Q: Which surface of the target, a bacterial diacylglyceryl transferase, does this 70-residue minibinder cover?

The target sequence is MSIQWHETTEQPHVNPLDLVEEIVVANDWRFERQDSDELAVEVAGTWCNYRLLFIWQDDFSSLQFFCQYCIAVPDPIRDKLYPLLGKVNERLWLGHFIFPSDEVSPVFRHTLLMRGTSGASLEQIEDLVDFGLSEAERFYPAFQYVIMGGGDADQALKAAIVDILGEA

The starting binder is SELEAIEALANEKLDELMAAKSPEERAEVMKEFRELQKEQLKKSDKKEEVKEIFQEFDQKMMEEVAKMEQ

The two are predicted to dock like this:
């Protein structure tokens, strides 16, 4: 007796960037897709036009998301921001801010792991974008406070929290 | 023009920043700058041009503060 099985094919390789592009087009955001694995988007915010970057890592079935401010932090004040990053990141339940040595501004980042799933949903992408933009908007005043020669990170967060409550 | 008037307001905040004598004074100027930005963006039909003005002045302000740190 021989058993004939169709080998189970891997899940379809659905690049989530096609879905991201659909969302971007639906929102009329400016974007550039350099290749199948990278999509850059410009989104207007209160403080600046944020640059979103989506990178699909096919080998790891993961989608990297970045939200970057539109500023360039001068070298003499760069090191003042690292303690603030730690304090800001304590307040995040998703993702985190980094300031890589090869970047000119802080960047919010988060990575979605999709191995074993049917791919990204519309809602996942929208929520990630909304969260990244919201946190960038929320904490820009704290980054700006330290950049402008304010006190240490604790003072910057107190100043930013006062601004948030004043808006309410 | 509208944009020239907005540039003048932003430049006034830059001058106030450079004249500030303490971190607390600089923070107050920056709070006023953020409020100015919100007000002008709300009023203007030329929102992208207004944002570019404020991004430019935000960058200028950072560069002036960096000089103070040297």

A: Its second and third helices cover target loops around Trp47 and from Cys70 to Pro74, plus a helical face bearing Tyr140, Gln144, Tyr145 and Met148. All structures and binding outcomes here are computed predictions, and none is an experimental measurement.

Q: What happens on changing the binder's aspartate 58 to asparagine and glutamate 69 to tyrosine?

A: The design ranks better and becomes the baseline, the best so far, on which the next step builds and against which it is judged. Asn58 keeps the hydrogen bonds to target Tyr140 and Gln144 without the charge. Tyr69 trades a salt bridge with target Lys80 for packing against Pro74, Pro76 and Ile77. Either change could be responsible.

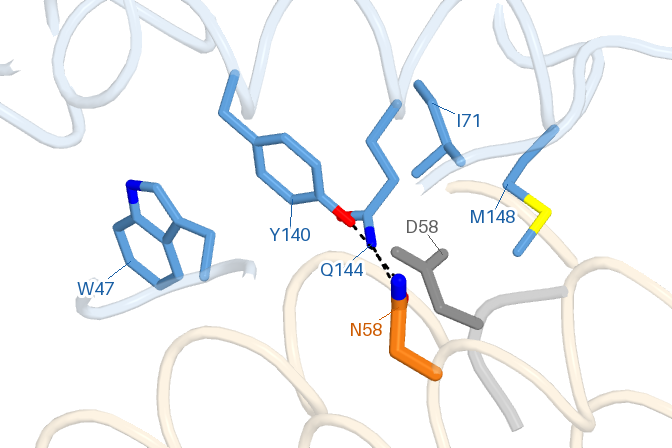
Aspartate 58 (gray) to asparagine (orange), with target residues including Tyr140 and Gln144 in blue. In every panel, a dashed line is a polar contact in that particular model; the discussion ignores those that don't recur across predictions.

Q: What about lysine 51 to arginine?

A: This is predicted to stabilize the complex, and it is kept. Lysine only grazes target Ala44 and Gly45, whereas arginine rests against Ala44 and hydrogen-bonds to the Gly45 backbone. Its longer reach and broad donor group probably suit this loop.

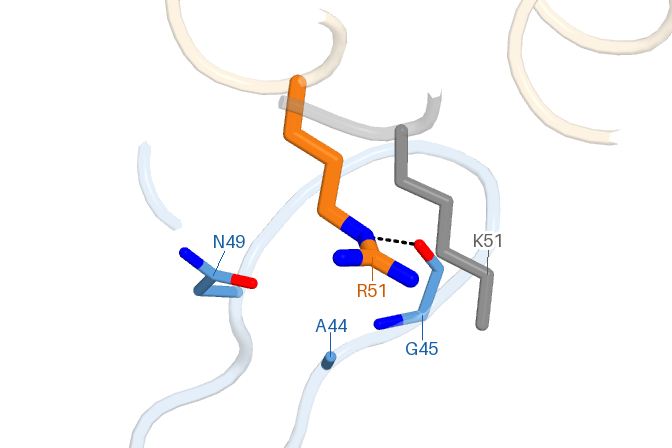
Lysine 51 to arginine, beside target Ala44, Gly45 and Asn49.

Q: And methionine 62 to tyrosine, alanine 66 to glycine and tyrosine 69 back to glutamate?

A: Predicted binding is improved, and all three enter the baseline. Tyr62 keeps methionine's nonpolar contacts and adds hydrogen bonds to target Tyr140 and Gln144. Gly66 largely withdraws from target Pro74, Pro76 and Ile77, while Glu69 regains the salt bridge to Lys80. A ring with a polar tip plausibly suits the mixed surface, though no change is isolated.

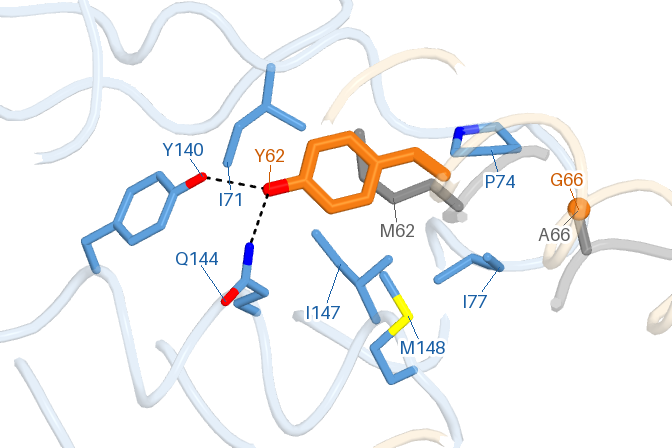
Methionine 62 to tyrosine and alanine 66 to glycine, with target Pro74, Tyr140 and Gln144.

Q: How do alanine 27 to isoleucine and lysine 60 to methionine fare?

A: Predicted binding is essentially unchanged, so the baseline stays. Ile27 lies against target Tyr145 as alanine does, and neither residue at binder position 60 makes lasting contact with the target.

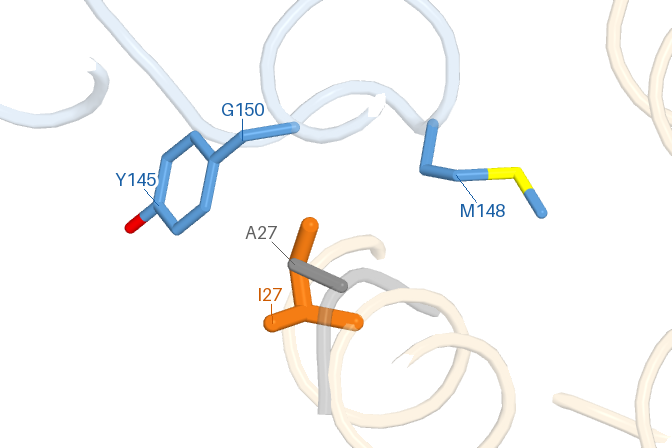
Alanine 27 to isoleucine, near target Tyr145, Met148 and Gly150.

Q: What comes of leucine 41 to methionine with asparagine 58 to aspartate?

A: The pair ranks far worse and is dropped. Met41 loses leucine's packing against target Thr46 and merely brushes Gly45. Asp58 hydrogen-bonds to target Tyr140 as well as Gln144, but placing a charge in the interface may cost more than that repays.

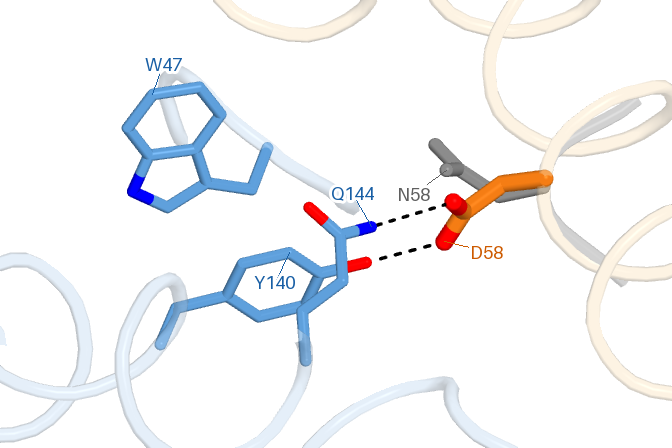
Asparagine 58 to aspartate, with target Trp47, Tyr140 and Gln144.

Q: What about leucine 41 to asparagine, glutamate 48 to lysine and glutamine 70 to tyrosine?

A: The modelled interaction gets much weaker, and none is kept. Asn41 lets go of target Thr46, Lys48 brings a positive charge near target Arg30, and Tyr70 only skims target Pro76, where glutamine packs. Lost packing and repulsion may both contribute.

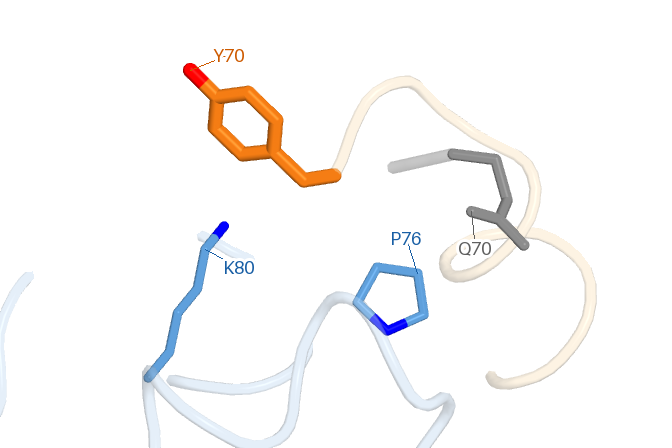
Glutamine 70 to tyrosine near target Pro76 and Lys80, with the old binder laid onto the new pose.

Q: And leucine 41 to methionine alone?

A: It is predicted to be harmful, so leucine stays. Methionine makes only glancing contact with target Gly45 and Thr46, suggesting that branched leucine fits better. The loss is smaller than when Asp58 accompanies it, which implies that aspartate adds harm of its own.

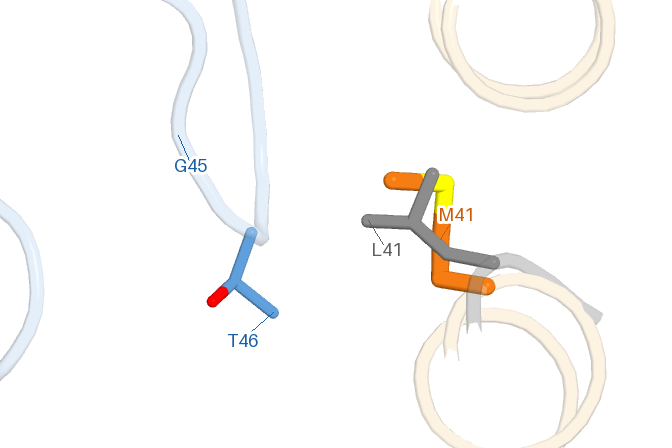
Leucine 41 to methionine, beside target Gly45 and Thr46.

Q: What follows from proline 23 to asparagine, tyrosine 62 to phenylalanine and glutamine 70 to tyrosine?

A: Predicted binding is reduced, and the baseline holds. Asn23 and Tyr70 preserve the contacts with target Gly149 and Pro76, respectively. Phe62 packs like tyrosine but cannot hydrogen-bond to target Tyr140 and Gln144. The missing hydroxyl is a likely cause, though it is not tested alone.

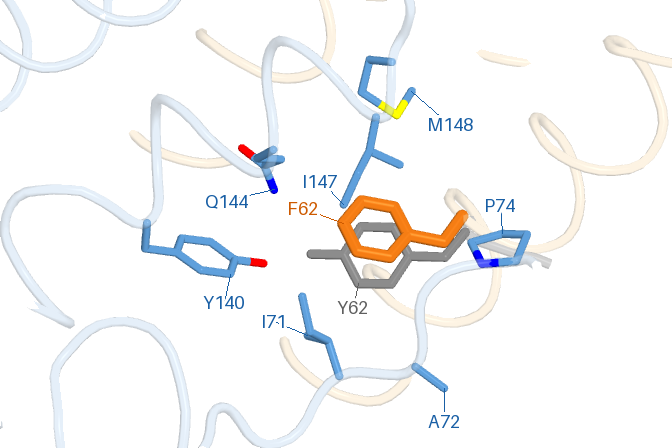
Tyrosine 62 to phenylalanine, among target Ile71, Tyr140, Gln144 and Met148.

Q: How about arginine 34 to glycine, leucine 41 to phenylalanine and glutamate 69 to aspartate?

A: This step ranks far worse and is discarded. No reliable binding arrangement emerges, so the new contacts are unknown. Glycine removes the side chain that spans target Trp47, Tyr140, Pro141 and Gln144 and may loosen the helix, but the other changes could matter too.

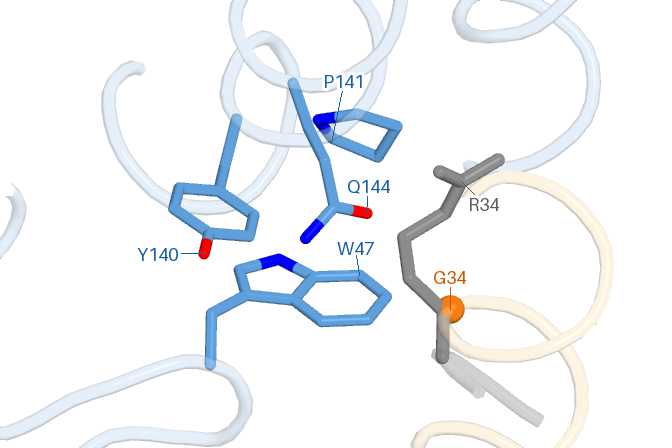
Arginine 34 to glycine, with target Trp47, Tyr140, Pro141 and Gln144.

Q: And arginine 26 to tyrosine, arginine 34 to leucine and leucine 41 to glutamine?

A: Together they are predicted to destabilize the complex greatly, and they are left behind. Tyr26 keeps the hydrogen bond to the target's Met148 backbone and adds packing, while Gln41 still meets target Thr46. Of arginine's partners, Leu34 retains only target Pro141, making it the most visible suspect.

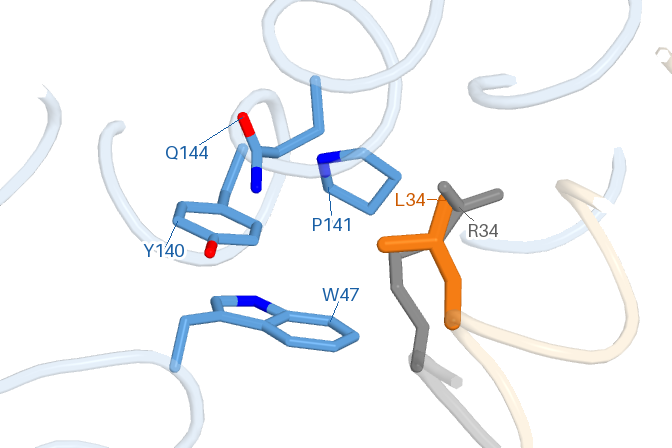
Arginine 34 to leucine, with target Trp47, Tyr140, Pro141 and Gln144.

Q: What do alanine 27 to arginine, glutamine 55 to arginine and valine 65 to isoleucine do?

A: Predicted binding is sharply reduced, so none carries forward. Arg27 gains hydrogen bonds to the target backbone at Tyr145 and Gly150, but Arg55 moves from target Cys70 to Asn49, and Ile65 loses target Ile77. The binder's Arg51, Asn58 and Gln59 also lose hydrogen bonds, perhaps because the larger side chains disturb how their helix sits.

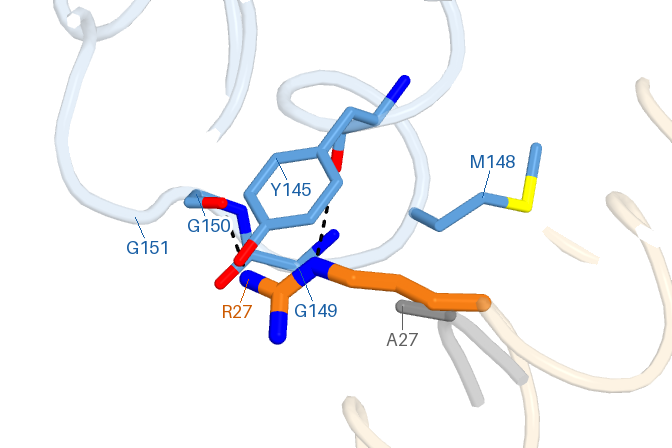
Alanine 27 to arginine, near target Tyr145, Met148 and Gly150.

Q: What about glutamine 37 to leucine?

A: The modelled interaction gets stronger, giving a new baseline. Leucine gives up hydrogen bonds to the backbone of target Thr46 and Trp47 but still lies against Trp47. A nonpolar side chain probably suits that ring and is less costly to take out of water. The gain comes even though binder Leu41 eases off target Thr46.

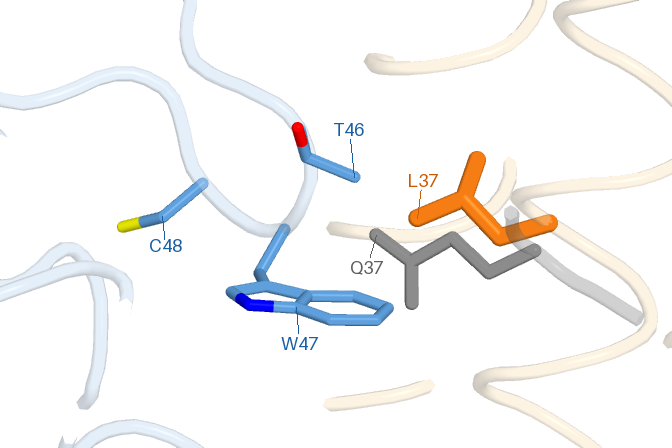
Glutamine 37 to leucine, beside target Thr46, Trp47 and Cys48.

Q: How do arginine 34 to methionine, leucine 41 to asparagine and arginine 51 to glutamine fare?

A: They are predicted to be very harmful and are not adopted. Met34 preserves arginine's packing but lacks its hydrogen bond to target Gln144. Asn41, like the leucine it replaces, hardly reaches the target, and Gln51 hydrogen-bonds to the target backbone at Gly45, Thr46 and Cys48. Packing alone may be insufficient at position 34, but the blame cannot be assigned.

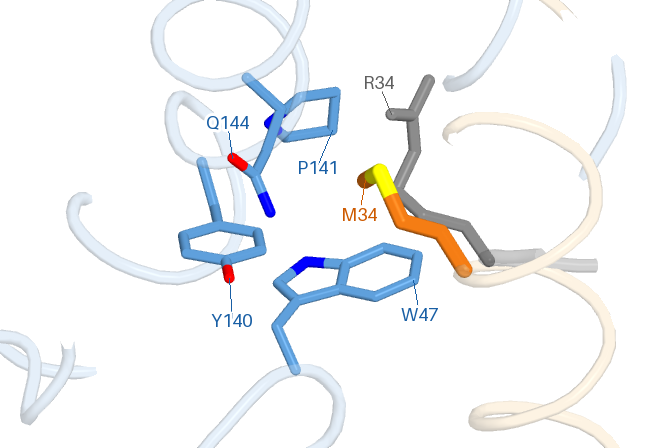
Arginine 34 to methionine, with target Trp47, Tyr140, Pro141 and Gln144.

Q: And leucine 37 to phenylalanine?

A: It ranks far worse, so leucine remains. The ring touches target Thr46 as well as Trp47, and binder Glu35 ends up near the likewise negative target Asp163. The extra bulk may force a less favorable fit, although the contacts do not fully explain so large a loss.

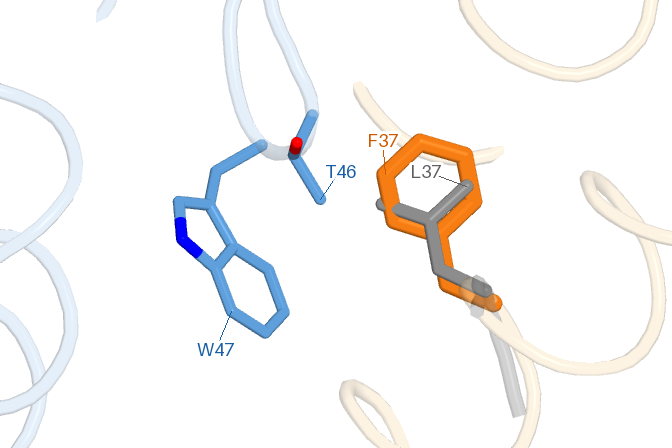
Leucine 37 to phenylalanine, beside target Thr46 and Trp47.

Q: What comes of alanine 27 to isoleucine, lysine 38 to leucine and glutamate 69 to tyrosine?

A: This step is predicted to be helpful and becomes the baseline. Ile27 reaches beyond target Tyr145 to Met148, Gly149 and Gln155. Leu38 replaces a charged neighbor of target Trp47 with a nonpolar one, and Tyr69 exchanges the salt bridge to target Lys80 for contact with Gly150. Ile27 brings no gain in its earlier pairing, so Leu38 is a tempting explanation, but the credit belongs to the set.

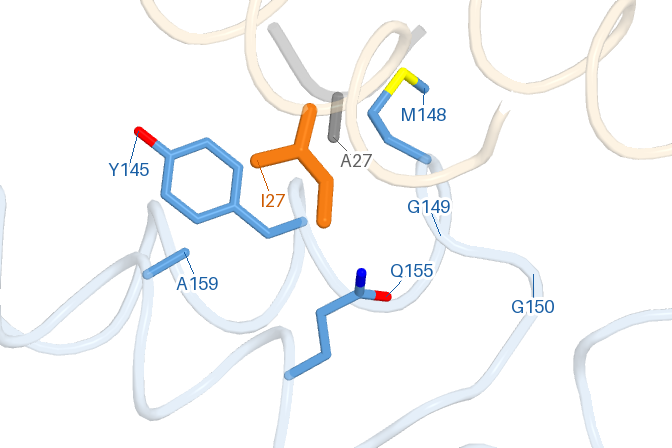
Alanine 27 to isoleucine, among target Tyr145, Met148, Gly149 and Gln155.

Q: What about glutamate 24 to tryptophan, lysine 31 to leucine and tyrosine 69 to phenylalanine?

A: The modelled interaction gets far weaker, and the baseline stands. Trp24 loses the hydrogen bond to target Gln155, Leu31 loses the salt bridge to target Asp163, and Phe69 moves from target Gly150 to Met148 and Gly149. All find packing partners, but the binder shifts, suggesting that the polar contacts help position it.

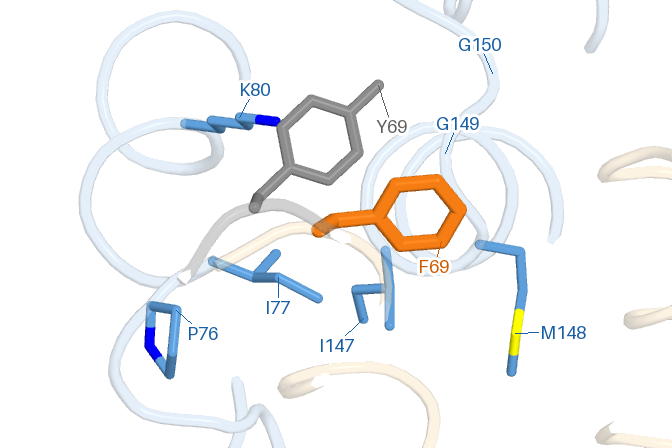
Tyrosine 69 to phenylalanine, near target Met148, Gly149 and Gly150.

Q: And glutamate 24 to glutamine with tyrosine 62 to methionine?

A: The pair is predicted to destabilize the complex and is set aside. Gln24 still hydrogen-bonds to target Gln155, whereas Met62 loses contact with target Ile71 and the hydrogen bond to Gln144. That again points toward tyrosine, though the lost charge at position 24 may also count.

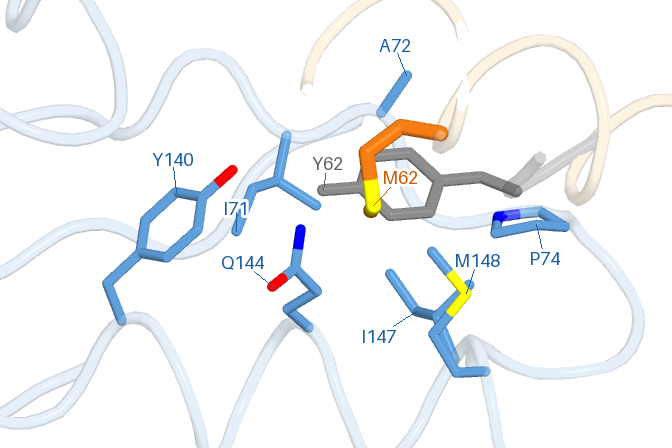
Tyrosine 62 to methionine, among target Ile71, Gln144, Ile147 and Met148.

Q: What happens with methionine 61 to tryptophan and tyrosine 69 to methionine?

A: Predicted binding is greatly reduced, and neither is kept. Trp61 turns a faint contact with target Met148 into packing and a backbone hydrogen bond, while binder Arg26 loses those same interactions. Met69 leaves target Gly150 for Pro74, Pro76 and Ile77. Tryptophan may be displacing a useful partner, but its effect is not separated from that of Met69.

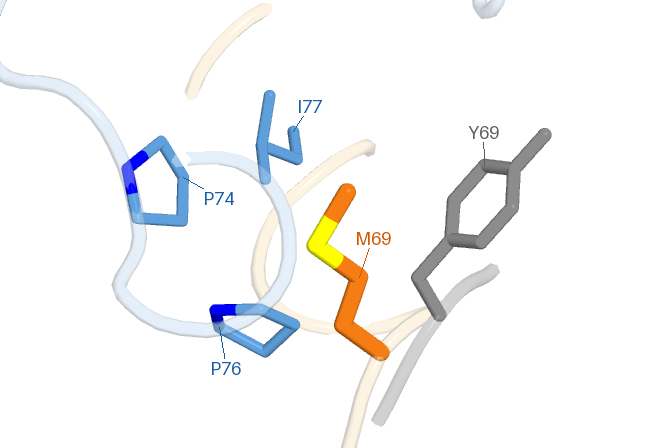
Tyrosine 69 to methionine near target Pro74, Pro76 and Ile77, with the old binder laid onto the new pose.

Q: Which design ranks best overall?

A: It is the baseline carrying Ile27, Leu37, Leu38, Arg51, Asn58, Tyr62, Gly66 and Tyr69 in place of the original residues. It ranks far better than the start, and its interface is predicted with confidence.

Its sequence is SELEAIEALANEKLDELMAAKSPEERIEVMKEFRELLLEQLKKSDKKEEVREIFQEFNQKMYEEVGKMYQ

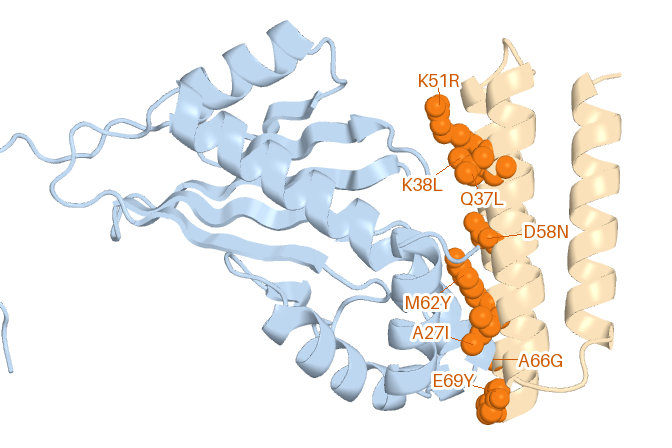
The whole final complex, with the target pale blue, the binder pale orange and side chains that differ from the start as orange spheres.

Q: What does this target want from a binder?

A: On the binder's second helix, the predictions favor medium-sized nonpolar side chains against target Trp47: Leu37 on its own evidence, and Leu38 as part of a set that also puts Ile27 against target Tyr145. Arg34 appears to carry the middle of the interface by both packing and hydrogen-bonding to target Gln144. On the third helix, they favor Arg51 reaching the target's Gly45 backbone, neutral Asn58 beside target Gln144, and Tyr62, whose ring covers target Ile71, Ile147 and Met148 while it hydrogen-bonds to Gln144.

They argue directly against phenylalanine at binder position 37 and methionine in place of Leu41. Less certainly, since the evidence comes from combined changes, they discourage replacing Arg34 or Tyr62, putting a positive charge near target Arg30, and giving up the polar contacts of binder Glu24 and Lys31. Extra bulk or extra hydrogen bonds do not by themselves ensure better predicted binding.